# Nanobody design against an Aureivirga monooxygenase family protein

The target is an antibiotic biosynthesis monooxygenase family protein from Aureivirga, possibly a single domain of it: MKKTKDFTNCYAVIFVSERTDFDEEGYQKMAVEIENLVHKQNGFLGLDFGKDEKRITISYWETLEDIKNWKNNPRHQKAIADGKAKWYKNYSLRICKIEKSYDWELL

The starting binder is a nanobody (VHH): QVQLQESGGGLVQAGGSLRLSCKASGIEFFNIGVTWYRQAPGKERELVALIDSGGSTKTVDSVKGRFTISRDNVQNTVYLEMNNLKPEDTAVYYCNAYFRIAGTNYWGQGTQVTVSS

A model of the two together, with the target as the first chain:
């Protein structure tokens, strides 16, 4: 399903992180599980991911309540705890309201 | 646990058609990039068609206009519709699901397609 919908007045969660060298296999398993699970969350509109020296995930949501529900999901909570304990050196999270949105693509 | 299972392969005459299926368990294909590859005897595995997380599709030039990839999220299945088959399409066909954040690929076991003259 292609999401080219106007995201105006929706929300973006910007997660920027740096990984430790610890437990690559455990991180990979968790990341697969969380990526699959987030697609099932009410109000989830999609995500973008980029990686270079830092890892950047931007997820898109219909409402702030949907973001809160995802944060409180027990599996996600476990992933957050493990991330703080072993997988991340640091991270930042910023919740933003999208004031204007449009897409362009080469045909 | 994640498993991909291909099916729909077989023996077909040149000019014929087959539809391959890749059914997932342990994950859902909803908005996940899925790619069909093939490997002919003595050759490297090559990309054939992909459907990205947004539903956009791409096929390689050698099968363009003959093969179509699609996704059915209710059945948790990705299809490869193959028309006007040629002997050079003979190969084992594999589906692959890629989780970009984890950097992890999942592969099926493959399904044999044999196109006779």

The site combines a helical face of the target, running from Tyr27 to Lys40, with strands that carry Leu47, Phe49 and Arg55. The binder's CDR1 lies near target Asn36, His39 and Lys40, while its CDR3 crosses target Gln28, Ala31, Val32 and Glu35 to reach the strands. Numbering is sequential along each chain and follows no antibody scheme.

None of these nanobodies has been made or assayed, so every structure and binding effect is a prediction. Each variant is built on and compared with the reference, the best design up to that point.

## CDR3 between the helical face and the strands

Changing binder glycine 103 to aspartate leaves computed binding about the same. Glycine has no stable contact, whereas aspartate rests against target Phe49 and forms a salt bridge with target Lys51. Binder Arg100 also gains a salt bridge to target Glu35, but binder Ile101 loses touch with target Phe49. Exposed charge pairs compete with water, which may explain why they bring no net gain. The starting design remains the reference.

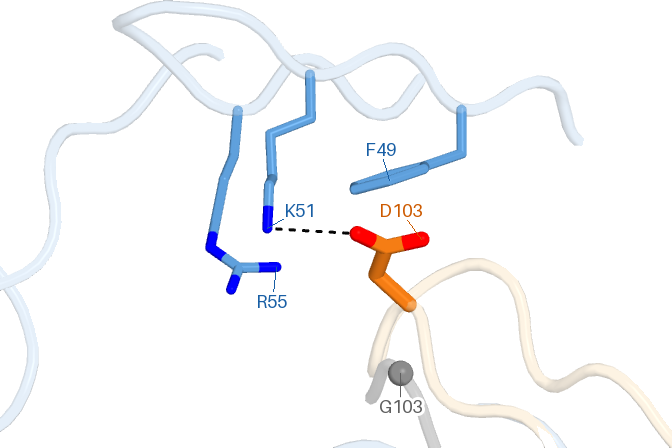
Binder glycine 103 to aspartate near target Phe49, Lys51 and Arg55, with old side chains in gray, new ones in orange and target residues in blue. Here and below, any dashes link polar atoms that lie close in one sampled model; the text counts only contacts that most of the models share.

Replacing binder isoleucine 101 with threonine and threonine 104 with tyrosine is expected to reduce affinity. Ile101 lies against target Glu35, Leu47 and Phe49, and its backbone hydrogen-bonds to target Glu35 and Arg55; binder Thr104 only grazes target Gln28 and Val32. The variant has no reliable pose. Less hydrophobic surface at 101 or more bulk at 104 could be responsible, and neither is kept.

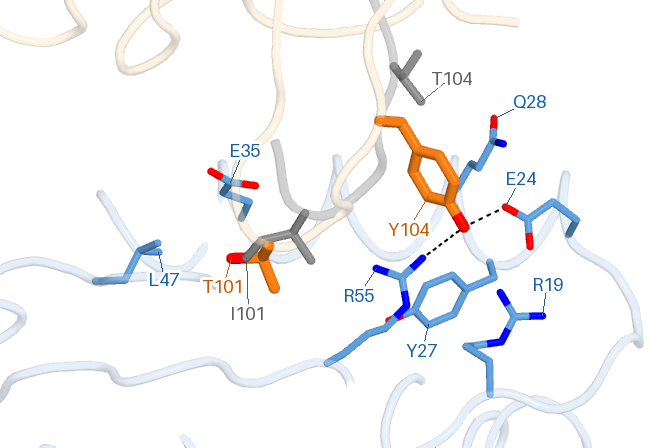
Binder isoleucine 101 to threonine and threonine 104 to tyrosine, with target residues including Gln28, Glu35, Leu47 and Arg55.

For binder asparagine 31 to serine with threonine 104 to valine, the predicted effect is positive. Serine keeps asparagine's contact with target His39 and adds a backbone hydrogen bond to it. Valine, shaped like threonine but nonpolar, settles against target Gln28. Although binder Ile101 loses its backbone bond to target Glu35, the fit appears closer at both changed positions. Their separate shares are unknown, and both enter the reference.

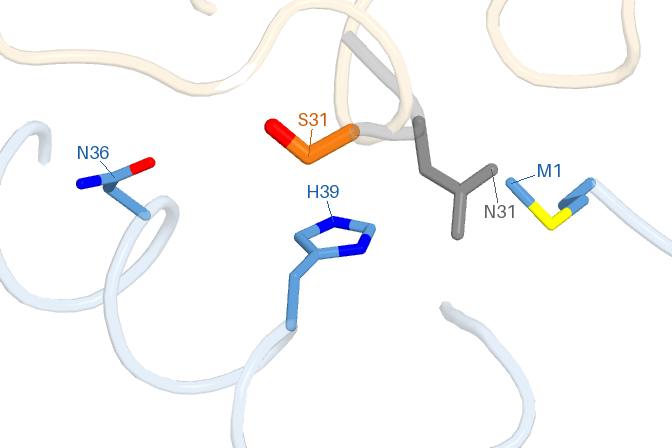
Binder asparagine 31 to serine, with target Met1, Asn36 and His39.

Binder valine 104 to histidine makes the nanobody much less likely to bind, by the model. Valine's contact with target Gln28 gives way to a complex that cannot be placed with confidence. A larger, polar ring probably fits poorly this close to the helix, consistent with the earlier variant carrying tyrosine here. Valine stays.

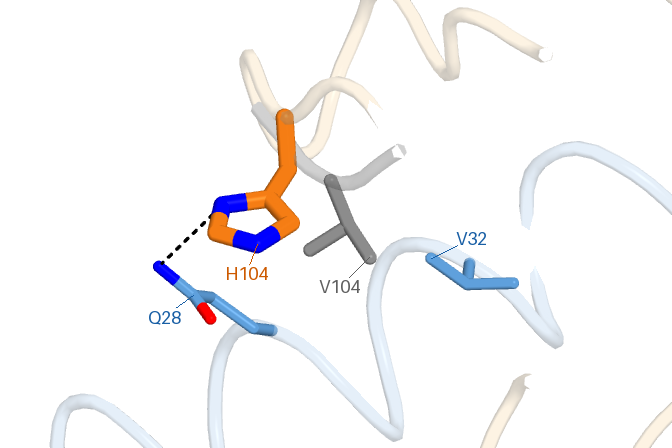
Binder valine 104 to histidine, with target Gln28 and Val32.

On the current reference, binder glycine 103 to aspartate is computed to be roughly neutral. Glycine brushes target Gln28, while aspartate again pairs with target Lys51, and binder Arg100 again pairs with target Glu35. Binder Phe30 gains contact with target Lys40, but binder Val104 leaves target Gln28. The gains and the loss may cancel, and glycine is retained.

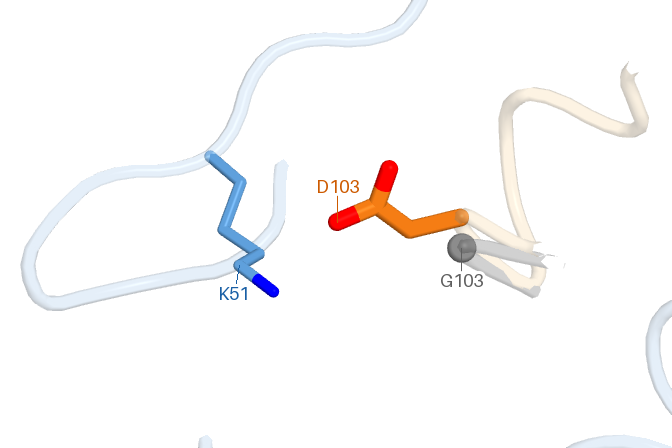
Binder glycine 103 to aspartate, with target Lys51.

Computed binding goes down sharply with binder alanine 102 to leucine. Alanine's methyl group fits against target Gln28 and Ala31, and with leucine no dependable pose emerges. Since this replacement is made alone, it suggests that the loop has little spare room against the helix. The reference keeps alanine.

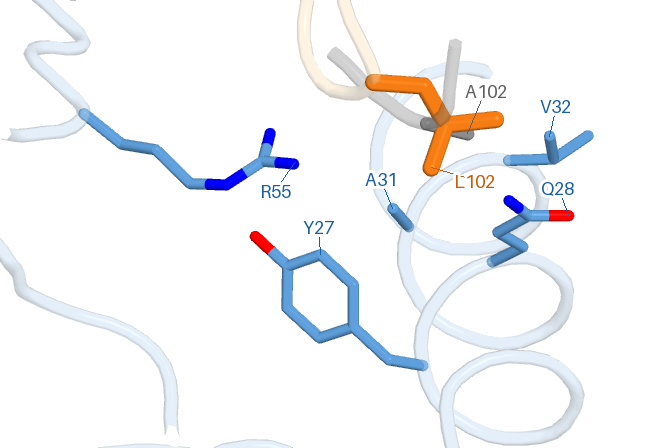
Binder alanine 102 to leucine, with target Tyr27, Gln28, Ala31, Val32 and Arg55.

## CDR1, CDR2 and the margins of the site

Binder isoleucine 32 to proline, together with glycine 54 to aspartate, is expected to enhance affinity. Isoleucine makes no lasting contact and proline just reaches target Asn36, while position 54 trades a faint contact with target Met1 for one with target Lys2.

More happens elsewhere: the backbone hydrogen bond of binder Ser31 moves from target His39 to Asn36, and binder Arg100 gains a backbone bond to target Glu35 and contact with target Leu47. Proline may steady CDR1, and aspartate may suit the target's lysine-rich N-terminus, but neither is tried alone. Both are carried forward.

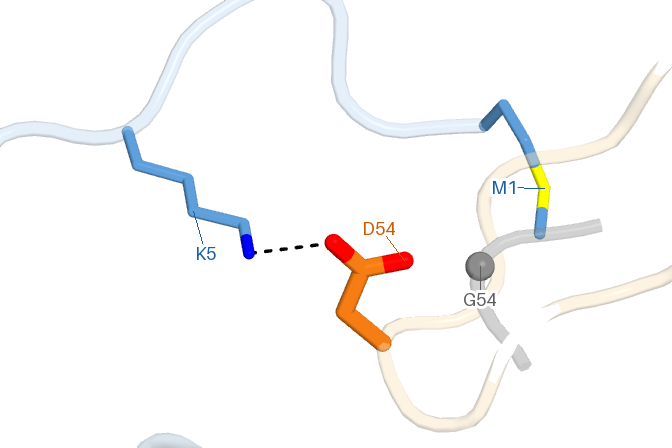
Binder glycine 54 to aspartate, with target Met1 and Lys5.

The predicted effect of binder serine 31 to lysine is negative. Both residues touch target His39 and make a backbone hydrogen bond to target Asn36, so the contacts do not explain the difference. A long, positive side chain may be unwelcome near target Lys40. Serine remains.

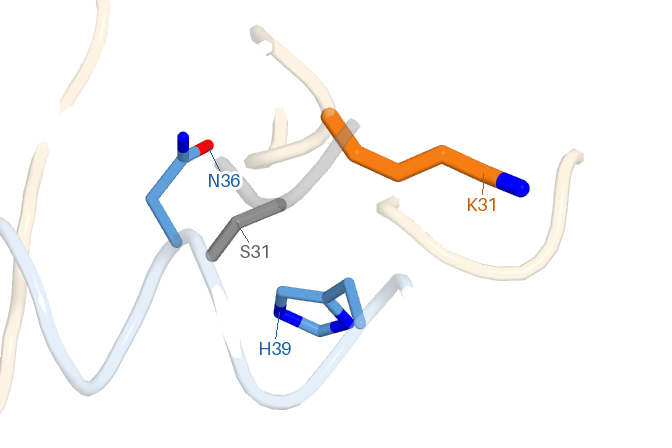
Binder serine 31 to lysine, with target Asn36 and His39 and the old binder laid onto the new pose.

Changing binder serine 56 to threonine and tyrosine 106 to aspartate is computed to be unfavorable. Position 56 merely shifts its light contact from target Met1 to Lys2. Aspartate gives up tyrosine's slight contact with target Val32, and binder Ala102 loses target Ala31, although binder Phe29 picks up target Leu37. A looser CDR3 is one possible cause. The reference is unchanged.

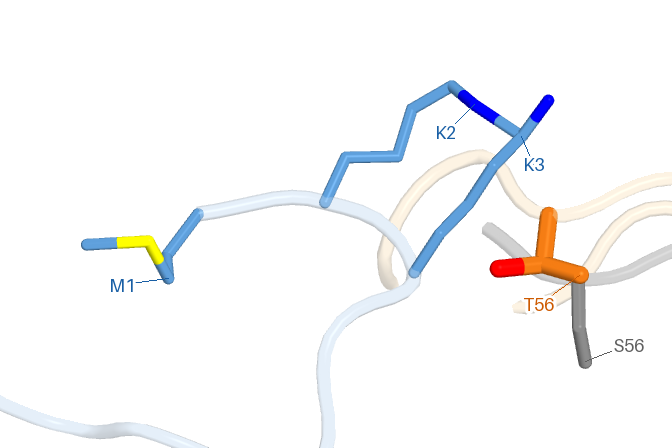
Binder serine 56 to threonine, with target Met1, Lys2 and Lys3.

## The surface around target Glu35 and Leu47

With binder phenylalanine 99 to leucine and isoleucine 101 to leucine, computed binding falls steeply. In the reference, Phe99 covers target Val32, Glu35 and Asn36, and Ile101 spans target Glu35, Leu47 and Phe49. The variant yields no trustworthy pose. Both positions remain hydrophobic, so shape seems to matter, whether the flat ring at 99 or the branching at 101. Neither leucine is adopted.

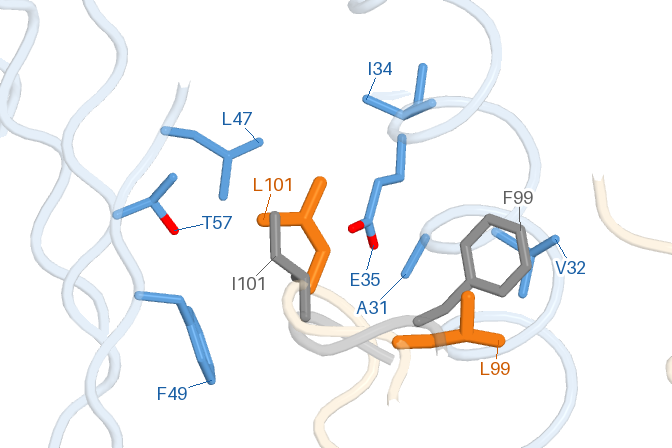
Binder isoleucine 101 to leucine and phenylalanine 99 to leucine, with target residues including Val32, Glu35, Leu47 and Phe49.

Binder serine 31 to glycine plus isoleucine 101 to lysine is expected to reduce affinity greatly. The contacts of Ser31 with target Asn36 and His39, and of Ile101 with the helix and strands, give way to an uncertain pose. Lysine would put a charge beside hydrophobic target Leu47 and near target Arg55, while glycine could loosen CDR1. Either may contribute, and both are dropped.

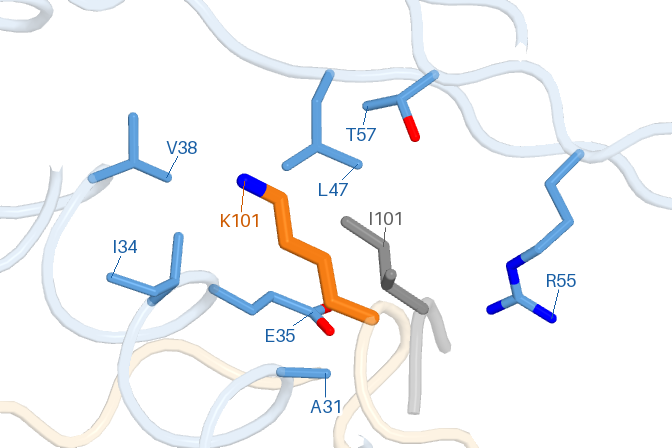
Binder isoleucine 101 to lysine, laid onto the earlier design's pose, with target residues including Glu35, Val38, Leu47 and Arg55.

## The patch at target Asn36, His39 and Lys40, and its neighbors

Binder phenylalanine 30 to tyrosine is computed to be favorable. Phenylalanine at this stage only skims target Asn36, whereas tyrosine makes a backbone hydrogen bond to it and lies against target His39 and Lys40. Binder Ile27 and Glu28 gain contact with target Val32 and Asn36, respectively. A backbone bond to target Glu35 appears at binder Ala102 and disappears at binder Arg100, which also loses its packing against target Leu47.

The added hydroxyl plausibly makes the ring a better match for this polar patch, letting CDR1 sit closer. This variant becomes the reference.

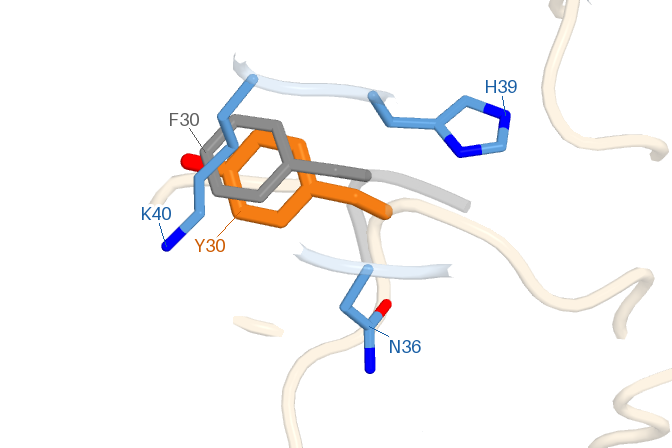
Binder phenylalanine 30 to tyrosine, with target Asn36, His39 and Lys40.

The model finds the nanobody far less likely to bind after binder tyrosine 30 to isoleucine and arginine 100 to serine. Of tyrosine's partners, isoleucine retains only target His39. Serine hardly reaches target Glu35 and Phe49, and lacks arginine's hydrogen bond to the backbone of target Leu47. Binder Ser31 gains a hydrogen bond to target Asn36, but binder Glu28 loses its hold there and binder Ile27 leaves target Val32. Both loops appear less well anchored, and the reference stands.

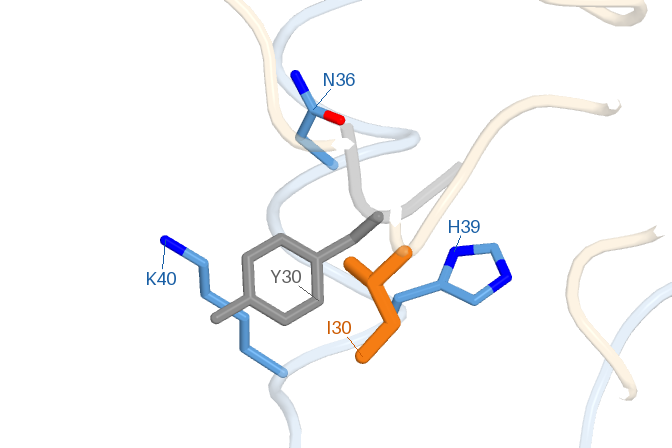
Binder tyrosine 30 to isoleucine, with target Asn36, His39 and Lys40.

Binder tyrosine 30 to aspartate with serine 56 to phenylalanine has a strongly negative predicted effect. Aspartate touches target His39 but loses target Asn36 and forms no salt bridge with target Lys40. Phenylalanine finds no steady partner where serine grazed target Met1. Binder Ser31 also loses hydrogen bonds to target Glu35 and Asn36, and binder Ile27 loses target Val32. The damage clusters in CDR1, pointing to the missing ring without proving it responsible. Neither replacement is kept.

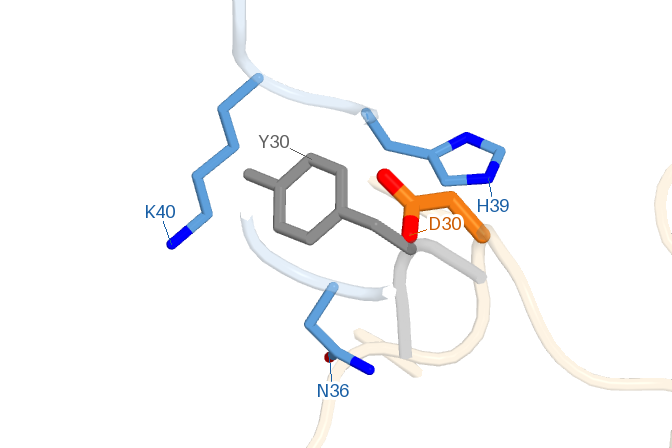
Binder tyrosine 30 to aspartate, with target Asn36, His39 and Lys40.

Pairing binder aspartate 54 to tryptophan with alanine 102 to leucine is computed to be highly unfavorable. The reference has Asp54 lightly touching target Lys2, and Ala102 against target Gln28 and Ala31 with a backbone bond to target Glu35. The variant cannot be positioned reliably. Leucine alone did much the same earlier, so little can be inferred about tryptophan. The pair is set aside.

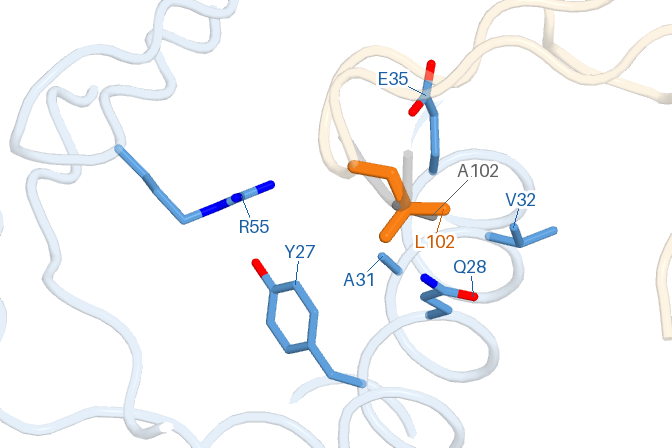
Binder alanine 102 to leucine, with target residues including Gln28, Ala31, Val32 and Glu35.

Binder tyrosine 30 to serine and arginine 100 to alanine together are expected to reduce affinity substantially. Serine makes a backbone hydrogen bond to target His39 in place of tyrosine's broad contact with the patch. Alanine scarcely meets target Glu35 and Phe49, and the bond to target Leu47 is gone. Binder Ser31 and Ile27 also lose target Asn36 and Val32, respectively. A hydroxyl without the ring seems insufficient, though the loss of arginine clouds that reading. Tyrosine and arginine stay.

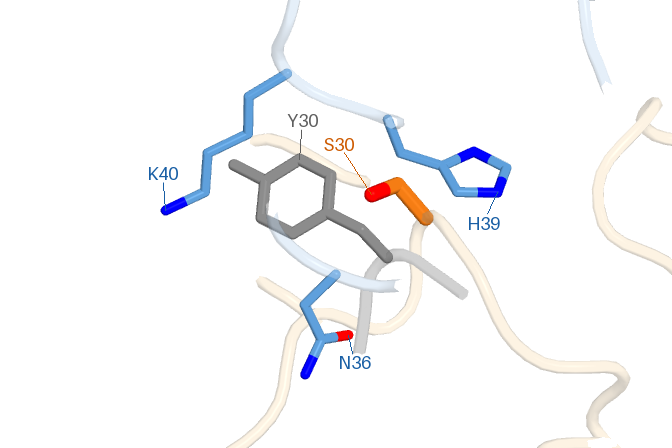
Binder tyrosine 30 to serine, with target Asn36, His39 and Lys40.

Computed binding goes down with binder serine 53 to histidine. Histidine presses against target His39, which serine only brushes, yet binder Ala102 loses its backbone bond to target Glu35. Extra bulk in CDR2 may nudge the nanobody enough to disturb CDR3. Serine is retained.

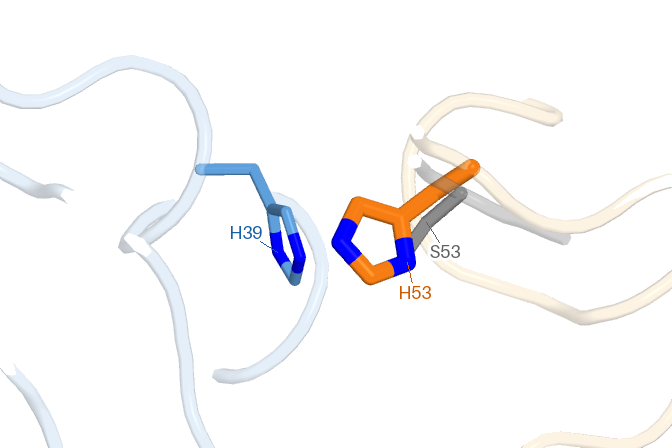
Binder serine 53 to histidine, with target His39.

By the model, binder glutamate 28 to serine makes binding less likely. Serine preserves the packing and backbone hydrogen bond with target Asn36 but cannot form the salt bridge to target Lys40. Binder Ile27 loses target Val32, and binder Ala102 loses its bond to target Glu35. Unlike the charge pair at position 103, this one appears to help hold the interface in place, and glutamate stays.

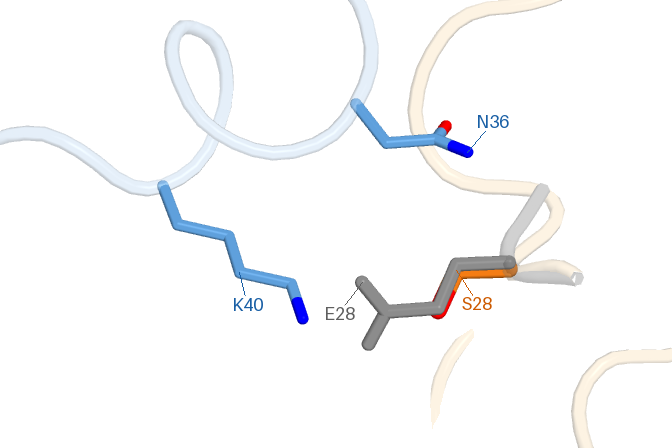
Binder glutamate 28 to serine, with target Asn36 and Lys40.

## The interface as a whole

The best design carries five binder replacements: phenylalanine 30 to tyrosine, asparagine 31 to serine, isoleucine 32 to proline, glycine 54 to aspartate and threonine 104 to valine. It is predicted to bind far better than the starting nanobody, with moderate confidence in the modelled interface.

Its sequence is: QVQLQESGGGLVQAGGSLRLSCKASGIEFYSPGVTWYRQAPGKERELVALIDSDGSTKTVDSVKGRFTISRDNVQNTVYLEMNNLKPEDTAVYYCNAYFRIAGVNYWGQGTQVTVSS

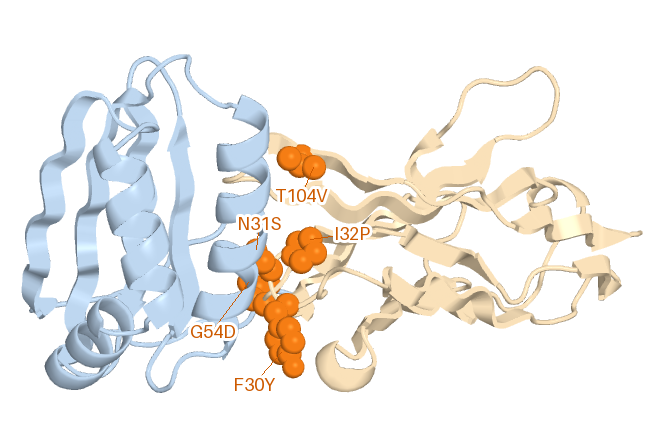
The whole final complex, with the target in pale blue, the binder in pale orange and side chains that differ from the start as orange spheres.

In CDR1, the predictions favor an acidic residue at binder position 28 facing target Lys40, tyrosine at 30 against target His39 and Lys40, and a small polar residue at 31 beside target Glu35 and Asn36. Each of these positions also makes a backbone hydrogen bond to target Asn36. Binder Pro32 and Asp54 are supported only as a pair, as are Ser31 and Val104 over the starting residues.

In CDR3, they favor keeping the ring of Phe99 on the helix, Arg100 reaching the backbone of target Leu47, and the branched, hydrophobic Ile101 against target Leu47 and Phe49, although none of these was changed alone. Binder position 102 appears to need a very small side chain, and 104 a compact one such as valine.

The predictions argue against bulk at binder positions 53, 102 and 104, lysine at 31, and removing the charge at 28 or, less certainly, the ring at 30. A salt bridge to target Lys51 brings no computed gain. This target appears to reward a close fit of both loops along its helical face more than added contacts at the margins.